The sulfur carrier protein ThiS from Pseudomonadota presents a binder with a mixed chemical problem. The site considered here combines small hydrophobic side chains on β-strands, a phenylalanine and prolines in loops, a few charged groups and a glycine-rich tail. A binder has to cover the nonpolar surface while leaving the polar groups access to water or to new partners. All effects on binding described here, like the structures themselves, came from a predictive model and were not measured in a laboratory.

Target sequence: MRISVTVNGTKREFEAPVNIGGALKVEGYEGMLVAVAVNGHFVPKAQHGVSRLKDGDEVEIVSPMQGG

Starting binder, 86 residues: SREEAIAKLAAILVSAVRQKNAAKTDEEFREVVRKSRDSVLAVAKEYGIDLTPYAEGLAGKEEKTGRAQLRVFRAALILILEALSQ

Backbone model:
Amino acid sequence: MRISVTVNGTKREFEAPVNIGGALKVEGYEGMLVAVAVNGHFVPKAQHGVSRLKDGDEVEIVSPMQGG
Amino acid sequence: SREEAIAKLAAILVSAVRQKNAAKTDEEFREVVRKSRDSVLAVAKEYGIDLTPYAEGLAGKEEKTGRAQLRVFRAALILILEALSQ
Repeated sequence: MRISVTVNGTKREFEAPVNIGGALKVEGYEGMLVAVAVNGHFVPKAQHGVSRLKDGDEVEIVSPMQGG
Repeated sequence: SREEAIAKLAAILVSAVRQKNAAKTDEEFREVVRKSRDSVLAVAKEYGIDLTPYAEGLAGKEEKTGRAQLRVFRAALILILEALSQ
């Protein structure tokens, strides 16, 4: 099943189920210092591997060191 | 509460990104840092959070460009958010 998620203001599609960690990997953030907010709520790194995204979620990914 | 502080700090981080995306000049980037840092310090004061370990990063005074200063600021704020969430 495909879900539509807004990442930093741009619509992205993911194959569900997907957690925040999986989305970070697909979007090229694996291994980087990031902050993630979902629908306005900060999600700590410890929760990235268990927090699933839903269709229509708004995700903000903040990475100070873009491009690695 | 700690949760309230985390929410306010995360909102500052997101707002700083939006301001960065609208900024065009070096001085505009530095102004985003100044305003965002003032907001972070106000939240820390309100909730009794000791930001001493992060002071240099929040200031970013040694950075050569405003864009770099804002990058260092955001990294520090992310570390604060993670530390508070432990």

The binder met ThiS with helices 1 and 4. Each design was made by substituting binder residues in the best design so far, and was then compared with that parent.

The first design carried Ile78→Phe. This helix 4 isoleucine lay against Leu33, Val34, Ala35 and Pro64 of the target. The substitution brought a large predicted loss, and the binder could no longer be placed reliably on ThiS. A rigid aromatic ring was probably too bulky for the space among those residues, so Ile78 stayed.

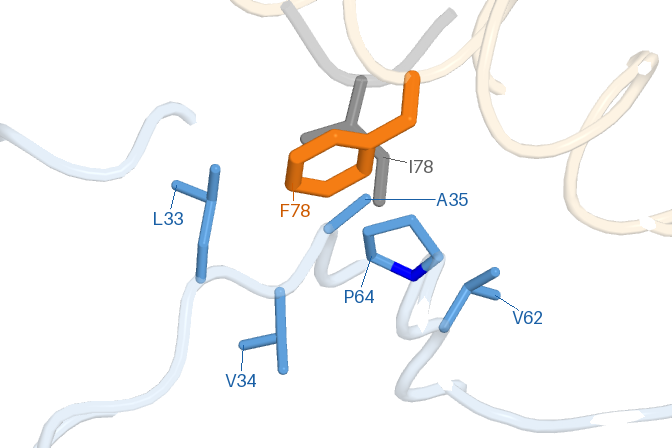
Ile78→Phe, with the old side chain in gray, the new one in orange, and target Leu33, Val34, Ala35, Val62 and Pro64 in blue. Dashes in these pictures mark polar contacts in a single prediction; the discussion ignores those that don't recur across predictions.

On helix 1, Val14→Ile lengthened a side chain that only grazed target Glu60. The design scored above the starting binder and became the best design so far. Ile14 made similarly faint contact, now with target Ala37. The extra carbon may have improved the fit, or isoleucine may have suited the helix better, but such light contacts did not settle the cause.

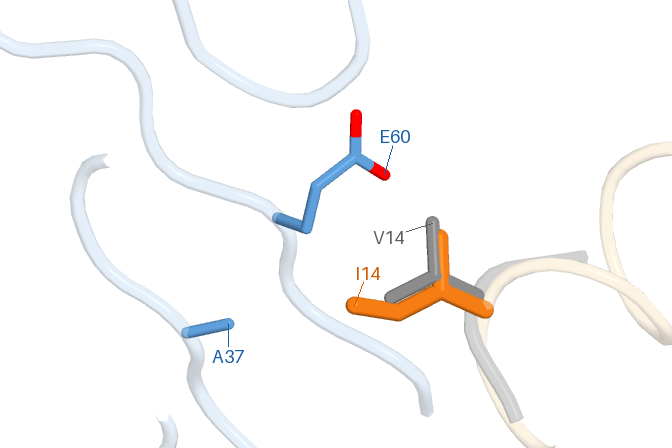
Val14→Ile beside target Ala37 and Glu60.

Arg71→Lys + Ala75→Met + Ile78→Val altered three helix 4 residues that surrounded target Pro64. Arg71 also hydrogen-bonded to that proline's backbone and touched target Met65, while Ile78 reached target Leu33, Val34 and Ala35. The combination scored far below its parent and was dropped. Lys71 merely brushed the proline, without the hydrogen bond; Met75 still rested on it; and Val78 no longer reached target Val34. Looser packing was a plausible cause, although no single substitution could be blamed.

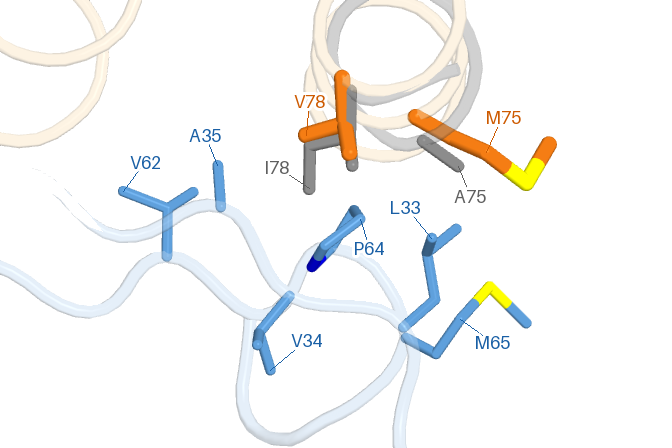
Ile78→Val and Ala75→Met among target Leu33, Val34, Ala35, Val62, Pro64 and Met65.

Near the end of helix 4, Ser85→Val replaced a small polar residue lying against target Pro44. This was expected to hurt binding, and serine was retained. Valine touched both Phe42 and Pro44 of the target, but binder Arg71 lost its contact with target Met65. The larger side chain may have nudged the helix, gaining contact at one end at the expense of the other.

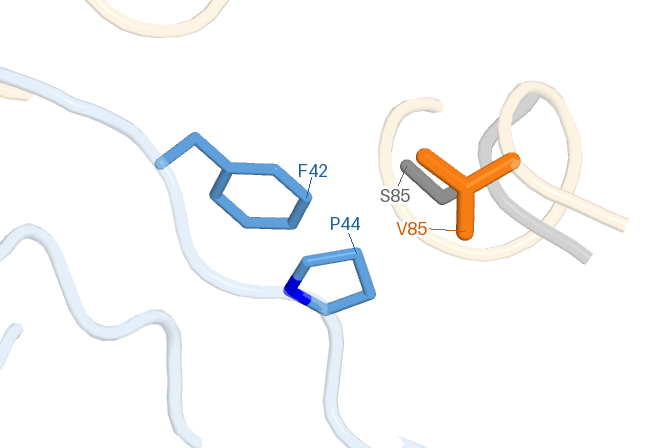
Ser85→Val next to target Phe42 and Pro44.

Arg67→Tyr changed a helix 4 residue in glancing contact with Gly68, the target's terminal residue. The result was a predicted loss, so Arg67 remained. Tyrosine skimmed target Met65 and Gln66. Elsewhere, binder Val17 reached target Gly68, and binder Arg74 gained hydrogen bonds to the backbone of target Pro64 and Gln66. These additions did not explain the outcome, a reminder that more contacts need not make a better design.

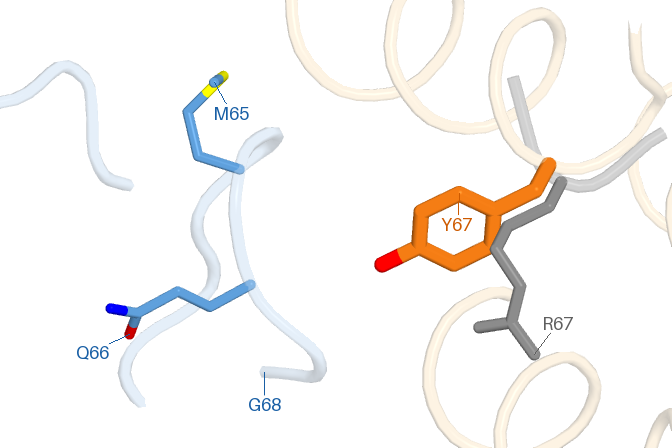
Arg67→Tyr near target Met65, Gln66 and Gly68.

Ile6→Leu moved the branch point of a helix 1 side chain that rested on target Phe42. The design scored below the best design so far and was set aside. Leucine still met the ring, but distant hydrogen bonds to the target backbone rearranged: binder Arg71 exchanged target Pro64 for Gly68, while binder Arg67 and Arg74 engaged target Gly67 and Pro64, respectively. Since the two side chains are isomers, shape probably mattered more than hydrophobicity.

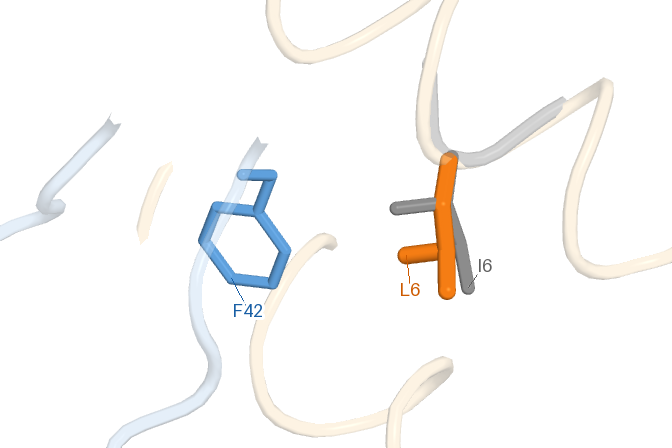
Ile6→Leu against target Phe42.

Leu13→Val shortened a helix 1 residue that packed against target Val62. A loss was predicted, and leucine was kept. Valine scarcely reached its partner. Binder Arg67 and Arg74 gained hydrogen bonds to the backbone of the target's tail, while binder Arg71 lost its bond to target Pro64. Leucine's length was likely needed to close the hydrophobic gap between helix and strand.

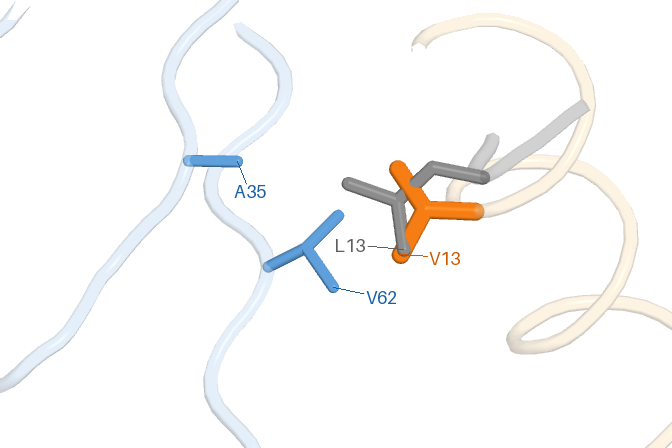
Leu13→Val facing target Ala35 and Val62.

Ala10→Gly + Arg67→Leu + Leu79→Arg involved both helices. Ala10 sat against target Phe42, whereas Arg67 and Leu79 only brushed target Gly68 and Leu33, respectively. The design scored about level with its parent and was not adopted. All three new residues touched the same partners lightly. Binder Ile14 gained packing against target Ala37 and Phe42, and binder Ile6 moved from target Phe42 to Pro44. However, binder Leu13 lost its packing with target Val62, and binder Arg71 its hydrogen bond to target Pro64. The gains and losses may have cancelled.

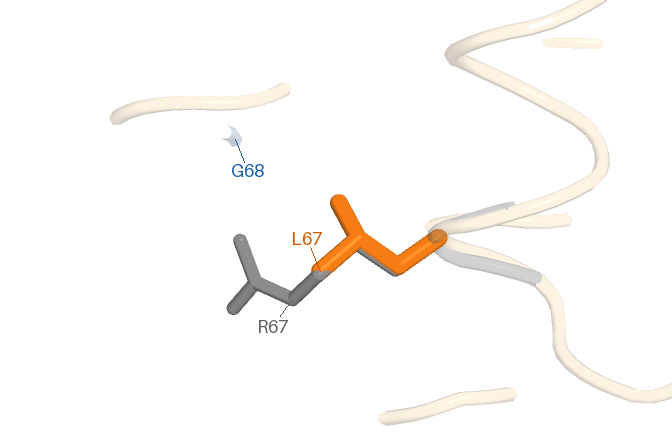
Arg67→Leu near target Gly68, with the earlier binder superimposed on the new pose.

Leu13→His + Arg74→Leu + Leu81→Phe replaced residues lying against target Val62, Pro64 and Phe42, respectively. Arg74 also hydrogen-bonded to the backbone of target Gly68. The design scored far below the best design so far, yielded no dependable binding geometry and was discarded. A polar histidine in a hydrophobic contact, or crowding by the new phenylalanine, could have contributed, but the three effects could not be separated.

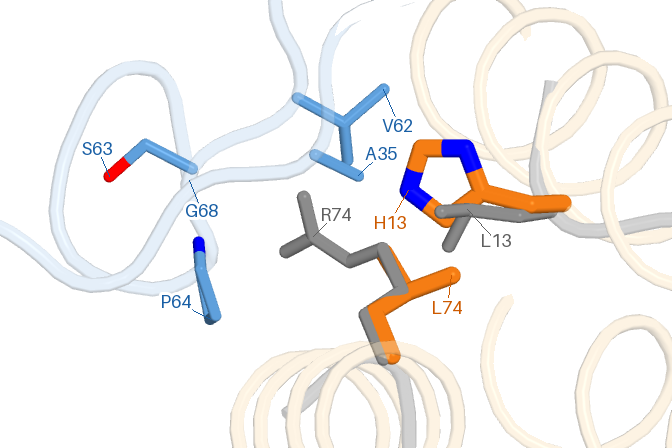
Arg74→Leu and Leu13→His, superimposed on the earlier pose, with target Ala35, Val62, Ser63, Pro64 and Gly68.

Ala75→Ser added a hydroxyl to a helix 4 residue resting on target Pro64. The substitution was expected to help and was carried forward with Ile14. Serine made only light contact with target Leu33, Pro64 and Met65, and binder Arg71 lost its hydrogen bond to the proline's backbone. A small polar group may have suited a partly exposed position, though the contacts offered no clear explanation.

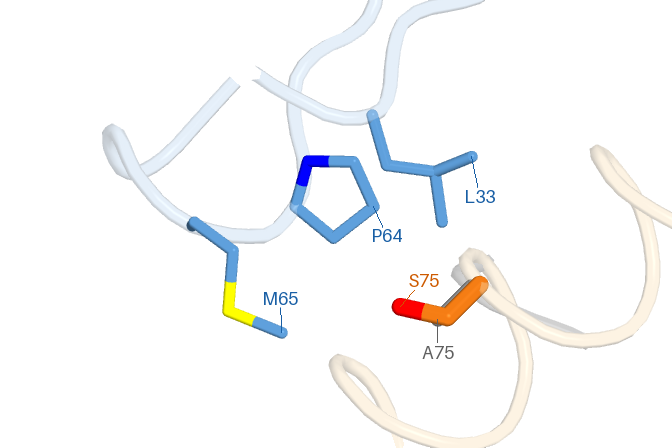
Ala75→Ser beside target Leu33, Pro64 and Met65.

In Ile14→Val + Ile78→Gln + Leu81→Lys, the first substitution reverted a residue that now lay against target Glu60. Ile78 had covered target Leu33, Val34, Ala35 and Pro64, and Leu81 had met target Phe42. The predicted loss was large, and none of the three was kept. No reliable complex emerged. Burying an amide or a charge without a polar partner is costly, so glutamine and lysine probably suited these nonpolar surfaces poorly, although neither was tested alone.

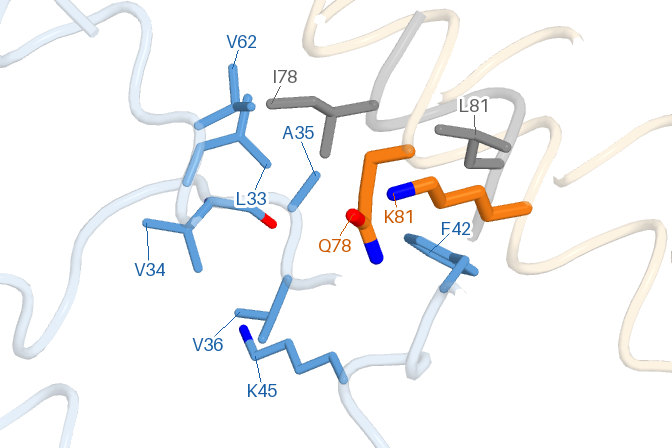
Ile78→Gln and Leu81→Lys, superimposed on the earlier pose, with target residues including Leu33, Val34, Ala35 and Phe42.

Ala7→Asn + Leu70→Ala + Arg74→Val changed two residues with no persistent target contact, Ala7 on helix 1 and Leu70 on helix 4. The third, Arg74, touched target Pro64 and hydrogen-bonded to the backbone of target Gly68. With a predicted gain, this became the best design so far. Asn7 formed hydrogen bonds to target His41 and the backbone of target Phe42, Val74 preserved the proline contact, and Ala70 remained unengaged. Binder Lys20 shifted its hydrogen bonding from the backbone of target Gly67 to that of Pro64 and Gln66, and binder Arg67 bonded to the backbone of target Gly68. The asparagine may have supplied a polar anchor while other residues took over holding the tail, but the gain could be assigned only to the set.

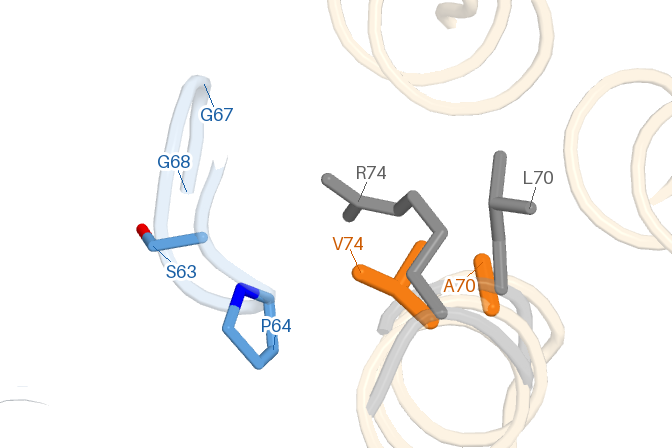
Arg74→Val and Leu70→Ala near target Ser63, Pro64, Gly67 and Gly68.

Leu13→Tyr + Arg18→Ser + Glu82→Tyr affected several kinds of interaction. On helix 1, Leu13 met target Val62 and Arg18 formed a salt bridge with target Glu60. On helix 4, Glu82 lay along target Phe42, Pro44 and Lys45 and hydrogen-bonded to the lysine's backbone. The combination was expected to hurt greatly and was rejected. The binder's position became uncertain, perhaps because two bulky rings arrived just as two charged anchors were removed.

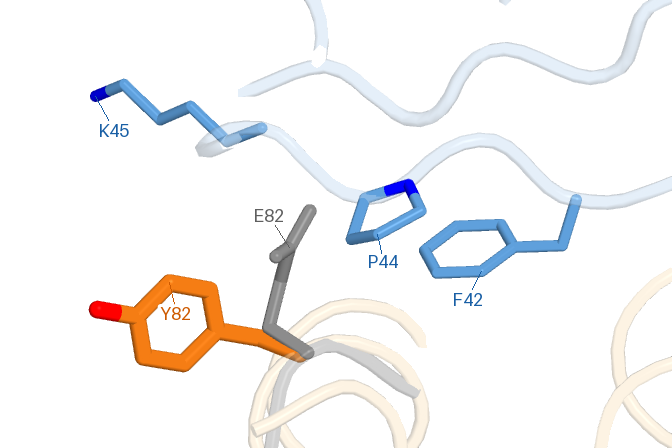
Glu82→Tyr, superimposed on the earlier pose, with target Phe42, Pro44 and Lys45.

Ala10→Asn put an amide where a helix 1 methyl group had met target Phe42. The design scored far below its parent, so alanine stayed. Asn10 hydrogen-bonded to the phenylalanine's backbone, but the binder sat differently on ThiS. Given that glycine had been tolerated in an earlier combination, this position probably had room only for a very small residue.

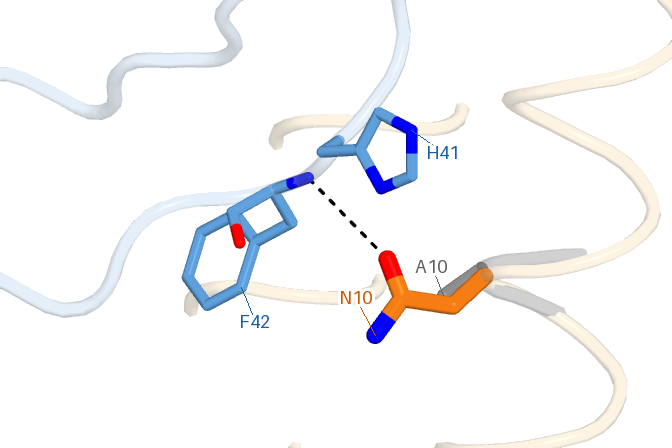
Ala10→Asn beside target His41 and Phe42, with the earlier binder superimposed on the new pose.

Ser85→Leu returned to the serine lying against target Pro44. A large predicted loss followed, and the substitution was not kept. Like valine before it, leucine touched target Phe42 as well as Pro44. This time binder Asn7 lost its hydrogen bonds to target His41 and Phe42. Both results suggested that hydrophobic bulk here disturbed contacts elsewhere.

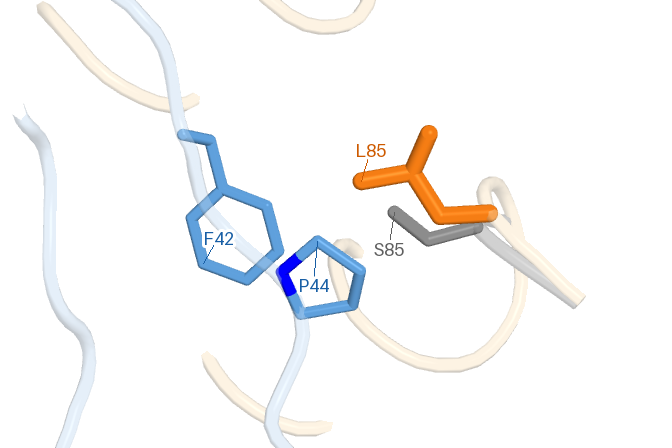
Ser85→Leu next to target Phe42 and Pro44.

Leu13→Asn + Asn21→His + Glu82→Lys replaced the helix 1 partners of target Val62 and Gln66, together with the glutamate that lay along target Phe42, Pro44 and Lys45. This design scored far below the best design so far and had no trustworthy placement. Asparagine was probably a poor substitute for leucine's hydrocarbon surface. Lysine could not accept the hydrogen bond made by glutamate and may have repelled target Lys45, although the share of each substitution remained unknown.

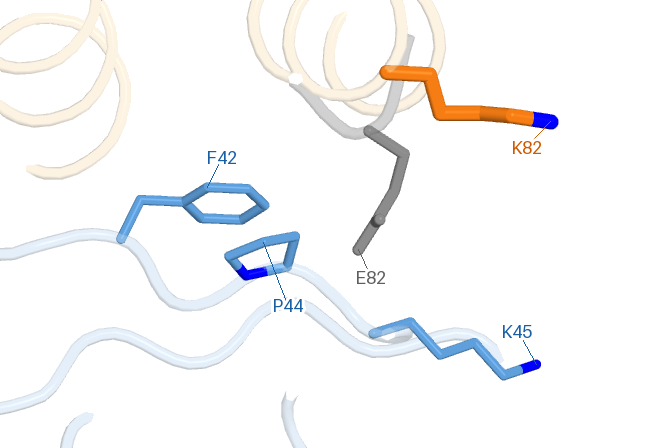
Glu82→Lys, superimposed on the earlier pose, with target Phe42, Pro44 and Lys45.

The best design overall therefore carried Ala7→Asn + Val14→Ile + Leu70→Ala + Arg74→Val + Ala75→Ser. It scored far above the starting binder, and its interface was predicted with confidence.

Final sequence: SREEAINKLAAILISAVRQKNAAKTDEEFREVVRKSRDSVLAVAKEYGIDLTPYAEGLAGKEEKTGRAQARVFVSALILILEALSQ

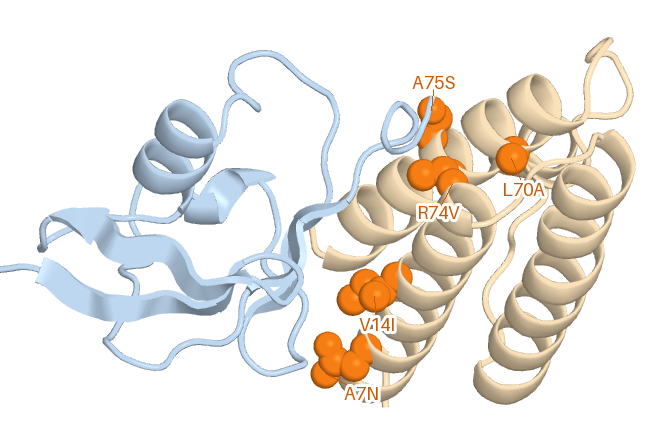
The whole final complex, with ThiS in pale blue, the binder in pale orange and the side chains that differ from the start as orange spheres.

The predictions favored a closely fitted aliphatic center with polar contacts around it. Binder Ile78 covered target Leu33, Val34, Ala35 and Pro64, with binder Val74 also on the proline. Binder Leu13 and Val17 met target Val62, while binder Ile6, Ala10 and Leu81 surrounded target Phe42. Size and shape mattered: isoleucine was preferred to leucine at binder position 6, to valine at 14 and to phenylalanine at 78, and leucine to valine at 13. Small residues suited positions 10, 75 and 85.

At the rim, the favored design paired binder Asn7 with target His41 and the Phe42 backbone, binder Arg18 with target Glu60, and binder Glu82 with the backbone of target Lys45. The binder's Lys20, Arg67 and Arg71 offered long hydrogen-bond donors to the backbone of the tail. The predictions argued against added bulk at binder positions 10, 78 and 85. Less directly, through combined substitutions, they also disfavored polar or aromatic replacements for Leu13 and Leu81, a polar residue at 78, and the loss of Glu82.